# Designing a minibinder for a Sulfurimonas thioesterase-like domain

How can a small protein grip a site that needs both hydrogen-bond partners and greasy side chains? The target, an acyl-ACP thioesterase-like C-terminal domain-containing protein from Sulfurimonas sp., presents a strand edge with polar backbone groups, a partly hydrophobic helix beside it, and an N-terminal loop carrying several charges.

Target sequence: MDVNEKIDPITKGIYHKEFHVNRFDIDTYQHVNNIRYLQWMTESIPDDIADHYFMQSLNGRFINEAQQNDVMISCTNPLDEPGHFEHSIRSGNEGHFCAAARTIWKKKV

Starting binder sequence: NPKEAYKDEDGDQEVVVEIEQKDGKFILKFIDKKGNKIVKKIPPKDDLKKVLEIIDEALKELQ

Predicted starting complex, target first:
Amino acid sequence: MDVNEKIDPITKGIYHKEFHVNRFDIDTYQHVNNIRYLQWMTESIPDDIADHYFMQSLNGRFINEAQQNDVMISCTNPLDEPGHFEHSIRSGNEGHFCAAARTIWKKKV
Amino acid sequence: NPKEAYKDEDGDQEVVVEIEQKDGKFILKFIDKKGNKIVKKIPPKDDLKKVLEIIDEALKELQ
């Protein structure tokens, strides 16, 4: 995997969900815990993949901080190769991107 | 500085993890921008939630 490749966030996804950022998502330094972005991205993976595949790789980038009471828009698209997905998290209130990723999923043995 | 190896050219934190199944375990390999690998091993029988928790813990250690 090329660790120097910068991942651009997608603007539209076949799969998408919205998540509200509440006080308990934010630490004492006003930062959304990075696990939240990862969780929000994986929640947009189709259930068939999530139920029968394991994540073989994650290449992700945390871009801008989410704010309390914002709505996070999680977008996911399948890529051409089976089990490969691209993701973004963007602010519904501000319009900027908070995170971007590519994930590769392999069928469970 | 090891923490700088996990940031892109714009200063954004970057995470690259490869997950391998070997001998009934998951092996998480965290890869910095120079291609150096930091390896964490986790018990057999893990799901996505546990993998994400371990990634989060590693990110906090690198901060």

All structures and outcomes here come from a model's predictions, not from experiments.

The 63-residue binder begins with its second strand paired along target Gln56 to Phe62 and its helix against target Ile35, Leu38, Gln39 and Thr42. Each candidate is made from, and compared with, the baseline, meaning the best design so far.

## I55L and L59T

In the binder's helix, Ile55 packs against target Leu38 and Leu59 against target Phe62. Which way do I55L and L59T shift affinity?

Sharply downward, the model predicts, and it cannot place the binder reliably. Reshaping one hydrophobic contact while making its neighbor smaller and more polar probably unseats the helix, though the two effects cannot be separated.

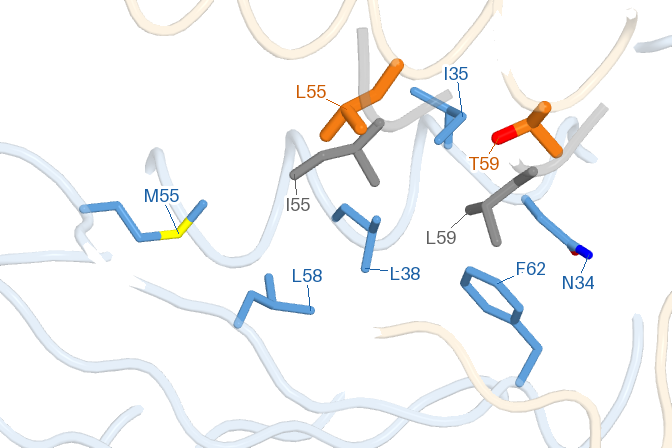
I55L and L59T with target Asn34, Ile35, Leu38, Met55, Leu58 and Phe62; in close-ups, old side chains are gray, new ones orange and target residues blue. Only one of the repeated predictions is pictured each time, with dashes for its possible hydrogen bonds; only those that persist from model to model count as bonds in the text.

## E9D

Glu9, in a binder loop, grazes target Lys6. Would E9D help or hurt?

It is predicted to hurt. Asp9 has no lasting target contact, and the binder shifts. The shorter acid may reach the lysine less easily, though so faint a contact explains little.

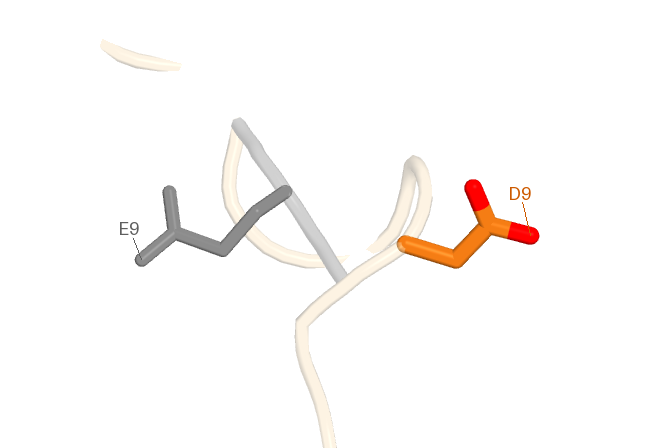
E9D, with the old binder laid onto the new pose and no target residue near enough to draw.

## K37E and V51I

Binder Lys37, in the fourth strand, has no regular target partner, and helix residue Val51 brushes target Met55. What happens to binding with K37E and V51I?

Predicted binding increases, making this candidate the baseline. Glu37 stays off the target and Ile51 still only brushes it, while binder Glu14 gains packing against target Arg61. The mutated residues' contacts do not explain the gain.

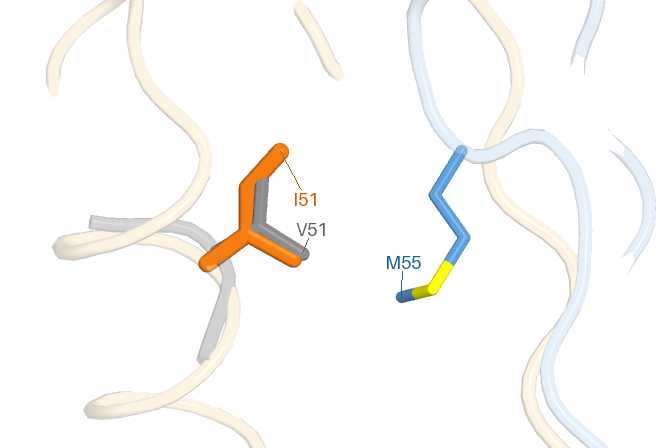
V51I with target Met55.

## V17G and I55D

Binder Val17 pairs its backbone with target Leu58, and binder Ile55 now rests on target Leu38 and Leu58. What is the net effect of V17G and I55D?

A large predicted loss, with no dependable binding geometry. Glycine tends to loosen a strand, and aspartate puts a charge against leucines; either could be responsible.

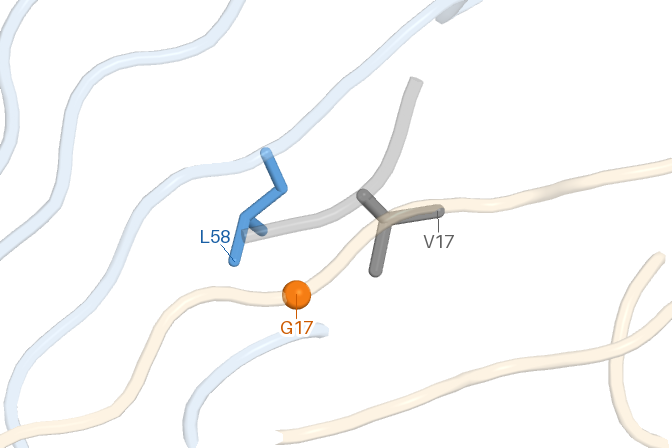
V17G with target Leu58.

## F26R, I31M and I55L

In the binder's third strand, Phe26 contacts target Phe54 and Ile31 contacts target Val3, while helix residue Ile55 meets target Leu38 and Leu58. Where does affinity go with F26R, I31M and I55L?

It likely drops. Binder Arg26 still reaches Phe54, but Met31 lets go of Val3, and Leu55 trades Leu58 for target Ile35. Binder Leu52, Glu53 and Asp56 also lose contacts with the target helix, suggesting a poorer helix fit, although no mutation is isolated.

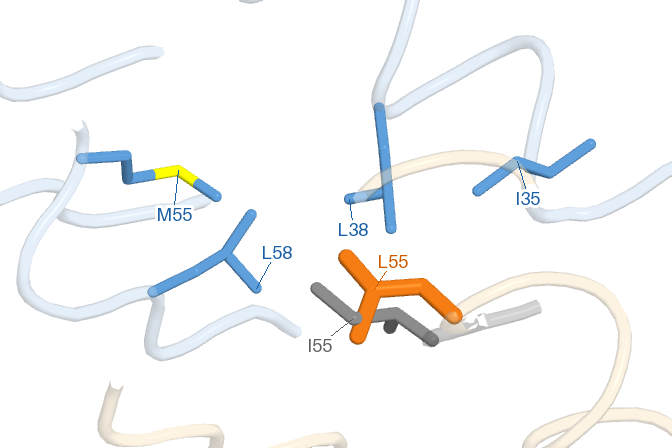
I55L with target Ile35, Leu38, Met55 and Leu58.

## L52Y and I55T

Binder Leu52 lies against target Leu38 and Gln39, a helical turn from binder Ile55 on target Leu38 and Leu58. Do L52Y and I55T help or hurt?

They hurt, in the prediction. Tyr52 adds target Ile35 and a hydrogen bond to target Thr42, and Thr55 touches target Leu38 and Phe62. However, the binder slides into a different strand pairing, and its Asp8 and Asp12 lose salt bridges to target Arg61. The new contacts apparently do not repay that rearrangement.

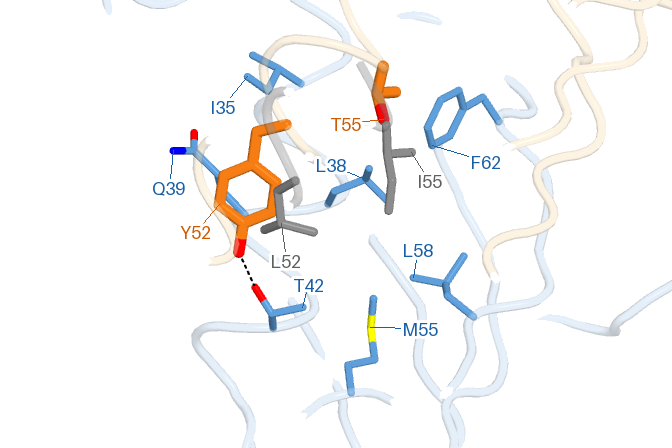
L52Y and I55T with target Ile35, Leu38, Gln39, Thr42, Met55, Leu58 and Phe62.

## E18R

Glu18, on the binder's pairing strand, skims target Met1, Gln56 and Ser57. What happens to binding if E18R reverses its charge?

Predicted binding stays put, as does the baseline. Arg18 hydrogen-bonds to target Asn59 and the Met1 backbone and packs against Ser57. Contacts elsewhere both appear and vanish, perhaps canceling out.

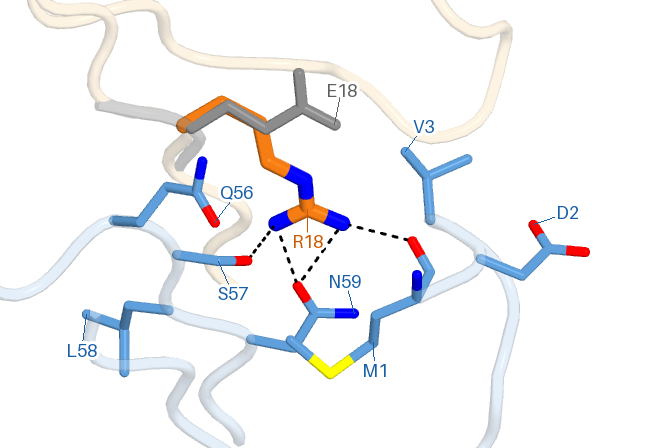
E18R with target Met1, Asp2, Val3, Gln56, Ser57, Leu58 and Asn59.

## E14R and F26M

Binder Glu14, also on the pairing strand, leans on target Arg61, and binder Phe26 on target Phe54. What is the net effect of E14R and F26M?

A net gain in predicted binding, and the baseline takes both mutations. Arg14 still packs against Arg61 and hydrogen-bonds to target Asn59 and the backbones of Val3, Glu5 and Gly60. Met26 keeps the Phe54 contact. Arginine's reach and multiple donors plausibly tie the target's loop to its strand, though F26M may contribute too.

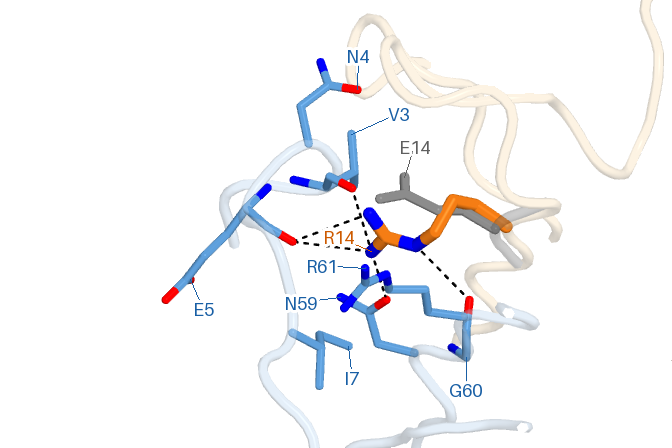
E14R with target Val3, Asn4, Glu5, Ile7, Asn59, Gly60 and Arg61.

## Q13L

Binder Gln13 pairs its backbone with target Phe62 and packs against that residue. In which direction does Q13L move affinity?

Upward, by prediction, so Leu13 joins the baseline. Both contacts persist, and binder Val17 gains packing on target Leu58, although binder Gln21 and Met26 leave target Phe54. Leucine probably suits the aromatic surface better than a polar amide does.

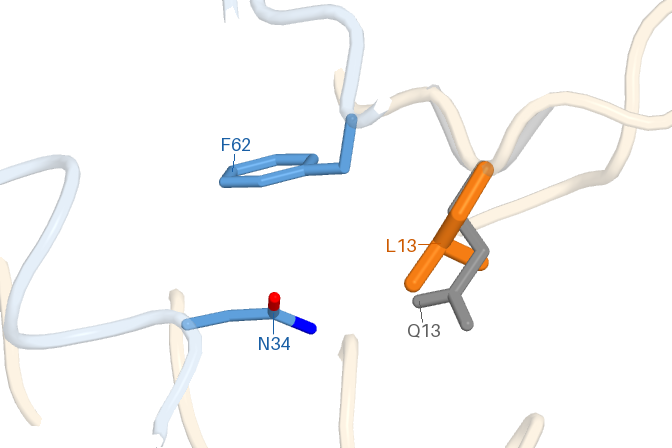
Q13L with target Asn34 and Phe62.

## V15M and D32Y

Binder Val15 pairs with the backbone of target Gly60, and third-strand Asp32 lightly touches target Val3. Would V15M and D32Y help or hurt?

They are expected to hurt. Met15 keeps the pairing and reaches target Phe62, while Tyr32 remains marginal. Binder Leu48 loses target Met55, and binder Asp56 its hydrogen bond to target Ile35. A longer side chain at binder position 15 may crowd the helix, but D32Y cannot be ruled out.

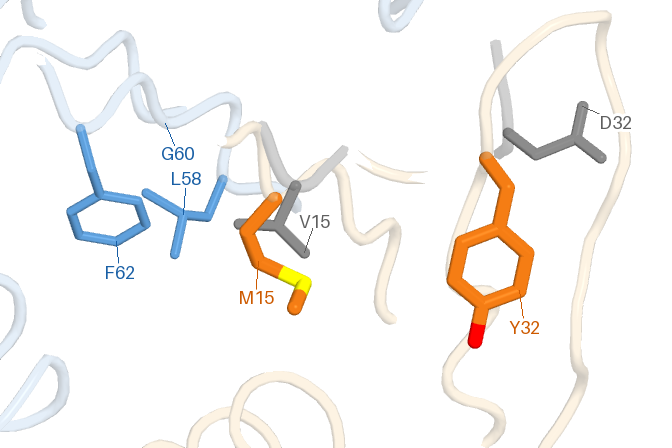
V15M and D32Y with target Leu58, Gly60 and Phe62.

## E18D

In this baseline, binder Glu18 packs against target Met1. What does E18D do to binding?

Predicted binding holds steady, and Glu18 stays. Asp18 swaps the Met1 contact for a hydrogen bond to target Ser57, apparently an even trade.

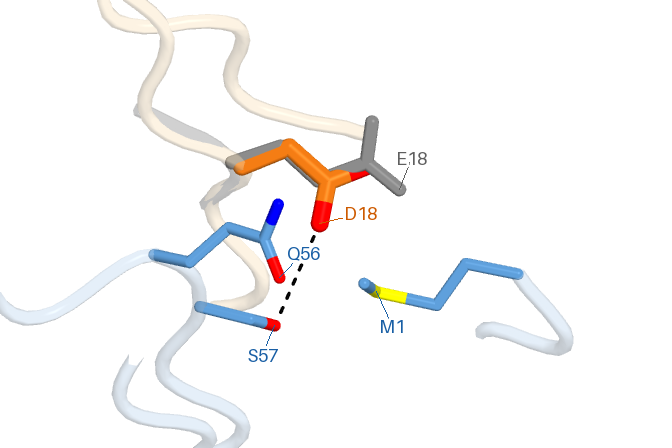
E18D with target Met1, Gln56 and Ser57.

## E18R alongside Leu13 and Arg14

With binder Glu18 still on target Met1, what is the net effect of E18R on the current baseline?

No net effect is predicted, and the mutation is not kept. Arg18 only skims target Met1, Gln56 and Ser57, and binder Leu48 loses target Trp105. Charge seems to matter little at this position.

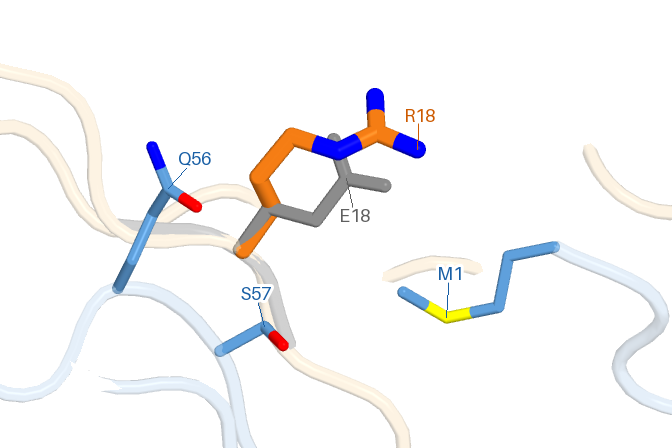
E18R with target Met1, Gln56 and Ser57.

## E18R and I31F

Binder Glu18 touches target Met1, and binder Ile31 touches target Val3. Which way do E18R and I31F push affinity?

Neither way; affinity is likely unchanged, and the baseline stands. Arg18 again makes only glancing contacts, while Phe31 covers both Met1 and Val3. Extra packing on a probably mobile chain end may be worth little.

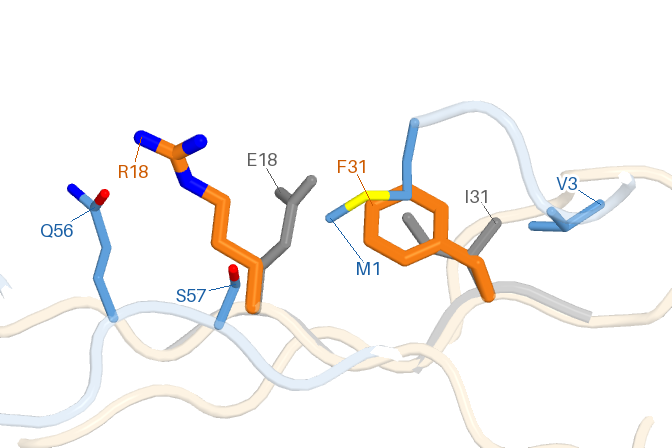
E18R and I31F with target Met1, Val3, Gln56 and Ser57.

## I19H and L48I

Binder Ile19 pairs with target Gln56 and packs against it and Met55. Helix residue Leu48 nestles among target Thr42, Met55 and Trp105. Do I19H and L48I help or hurt?

The model says they hurt. His19 keeps the pairing, packs against target Phe54 and adds hydrogen bonds, but Ile48 misses Trp105, and binder Ile55 and Asp56 each lose a contact. The polar gains may not cover the lost hydrophobic packing.

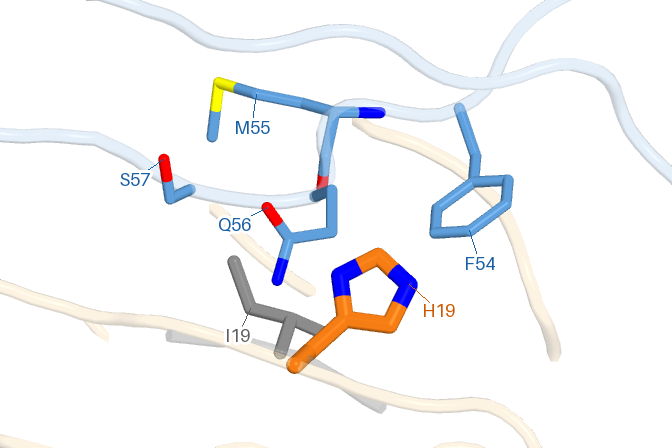
I19H with target Phe54, Met55, Gln56 and Ser57.

## V15W, E18R and D56W

Binder Val15 pairs with target Gly60, and binder Glu18 touches target Met1. In the binder's helix, Asp56 packs against target Ile35 and hydrogen-bonds to its backbone. What happens with V15W, E18R and D56W?

Predicted binding decreases. Trp15 spreads over target Leu38, Leu58, Gly60 and Phe62, while binder Val17 and Ile55 lose their packing on Leu58. Arg18 bonds to the Met1 backbone, and Trp56 covers target Asn33 to Ile35 without the hydrogen bond. Since E18R alone looks neutral, suspicion falls on the bulk of one or both tryptophans.

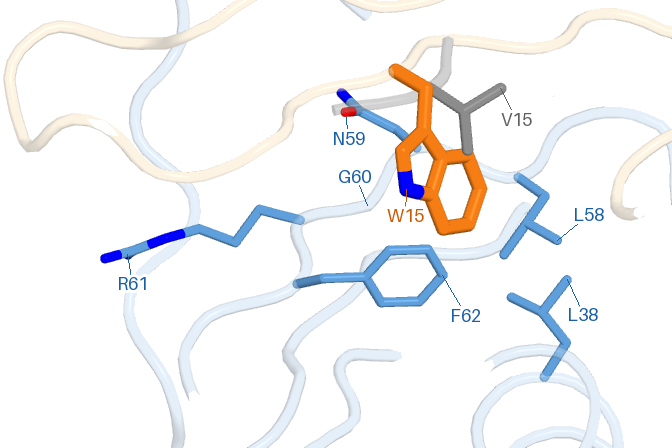
V15W with target Leu38, Leu58, Asn59, Gly60, Arg61 and Phe62.

## Y6I, E18R and D47I

Tyr6, in the binder's first strand, hydrogen-bonds to the backbone of target Val3. Binder Glu18 meets target Met1, and helix residue Asp47 has no stable target contact. What is the net effect of Y6I, E18R and D47I?

A predicted gain, and all three enter the baseline. Ile6 packs against Val3, Arg18 makes faint contacts, and Ile47 stays clear of the target. Binder Arg14 regains its bond to the Val3 backbone, and binder Asp12 packs against target Arg61 and Ile63. Isoleucine may free that backbone for Arg14, though an indirect effect of D47I is possible.

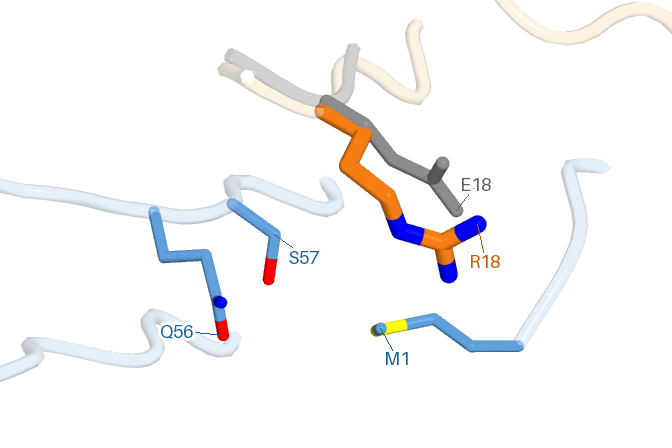
E18R with target Met1, Gln56 and Ser57.

## I55W

Binder Ile55 rests on target Leu38. Which way does I55W shift affinity?

Steeply downward, according to the model. Trp55 lies on target Gly60, Arg61 and Phe62 instead, while binder Arg14 and Lys33 lose packing on target Val3. The indole is probably too large for isoleucine's space and disturbs the strand interface.

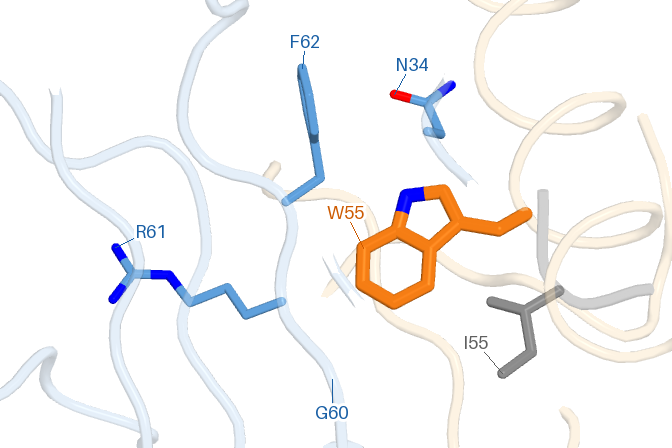
I55W, with the old binder laid onto the new pose, near target Asn34, Gly60, Arg61 and Phe62.

## R14E, L48Y and D56E

Binder Arg14 bonds to target Val3, Glu5, Asn59 and Gly60. Binder Leu48 packs against target Met55 and Trp105, and binder Asp56 bonds to target Ile35. Would R14E, L48Y and D56E help or hurt?

They are predicted to hurt badly, leaving no trustworthy placement. Glutamate cannot donate arginine's hydrogen bonds, but earlier designs dock with Glu14, so the larger helix side chains probably share the blame.

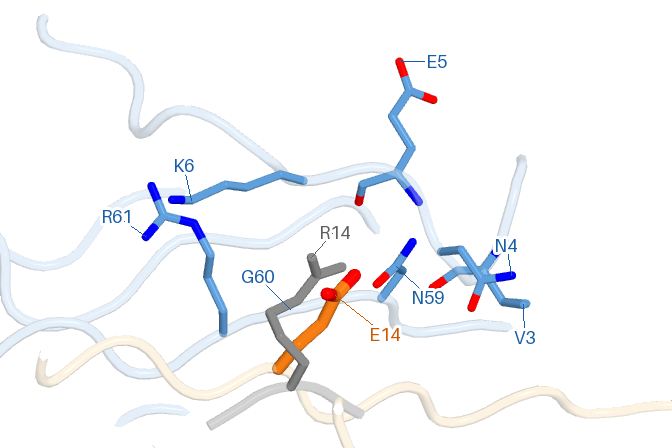
R14E with target Val3, Asn4, Glu5, Lys6, Asn59, Gly60 and Arg61.

## D10K, R14Y and I19L

Binder loop residue Asp10 grazes target Lys6, binder Arg14 links the target's loop and strand, and binder Ile19 pairs with target Gln56. What happens to binding with D10K, R14Y and I19L?

Predicted binding falls steeply. Lys10 finds no steady partner, and Tyr14 packs against target Ile7 and Arg61 without arginine's hydrogen bonds. Leu19 keeps the pairing and adds target Phe54. Losing the Arg14 network is a plausible cause, though it is not tested alone.

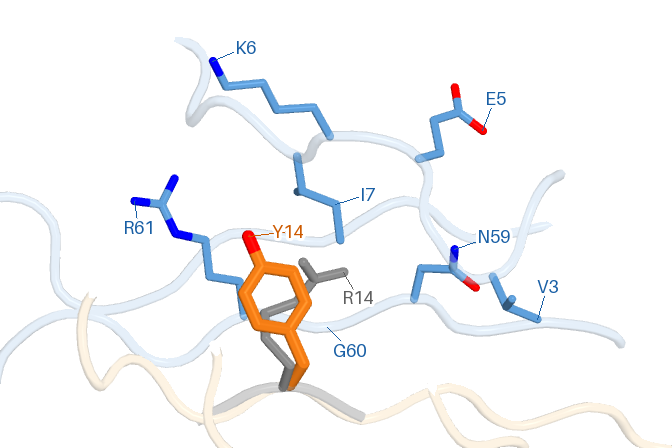
R14Y with target Val3, Glu5, Lys6, Ile7, Asn59, Gly60 and Arg61.

## What this target wants from a binder

The best design carries Y6I, Q13L, E14R, E18R, F26M, K37E, D47I and V51I. Its interface is modelled with confidence, and its predicted binding is far better than the starting binder's.

Best binder sequence: NPKEAIKDEDGDLRVVVRIEQKDGKMILKFIDKKGNEIVKKIPPKDILKKILEIIDEALKELQ

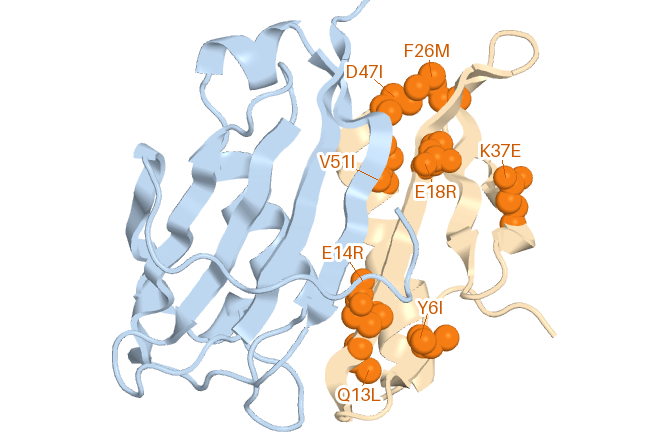
The whole final complex, with the target pale blue, the binder pale orange and side chains that differ from the start as orange spheres.

The predictions favor a binder strand whose positions 13, 15, 17 and 19 pair with target Phe62, Gly60, Leu58 and Gln56, using leucine at 13 and compact, branched hydrophobic residues at the others. They favor arginine at binder position 14 to donate hydrogen bonds to the target's loop and strand, with Asp12 opposite target Arg61 and Ile6 on target Val3. Binder position 18 tolerates either charge.

On the binder's helix, they favor aliphatic Leu48, Leu52, Ile55 and Leu59 against target Trp105, Met55, Leu38 and Phe62, with Asp56 bonding to the Ile35 backbone. Every candidate that replaces binder Ile55 fares worse, although only tryptophan is tested alone. The predictions also argue against bulk at binder position 15, glycine in the pairing strand, and added contacts that displace existing packing.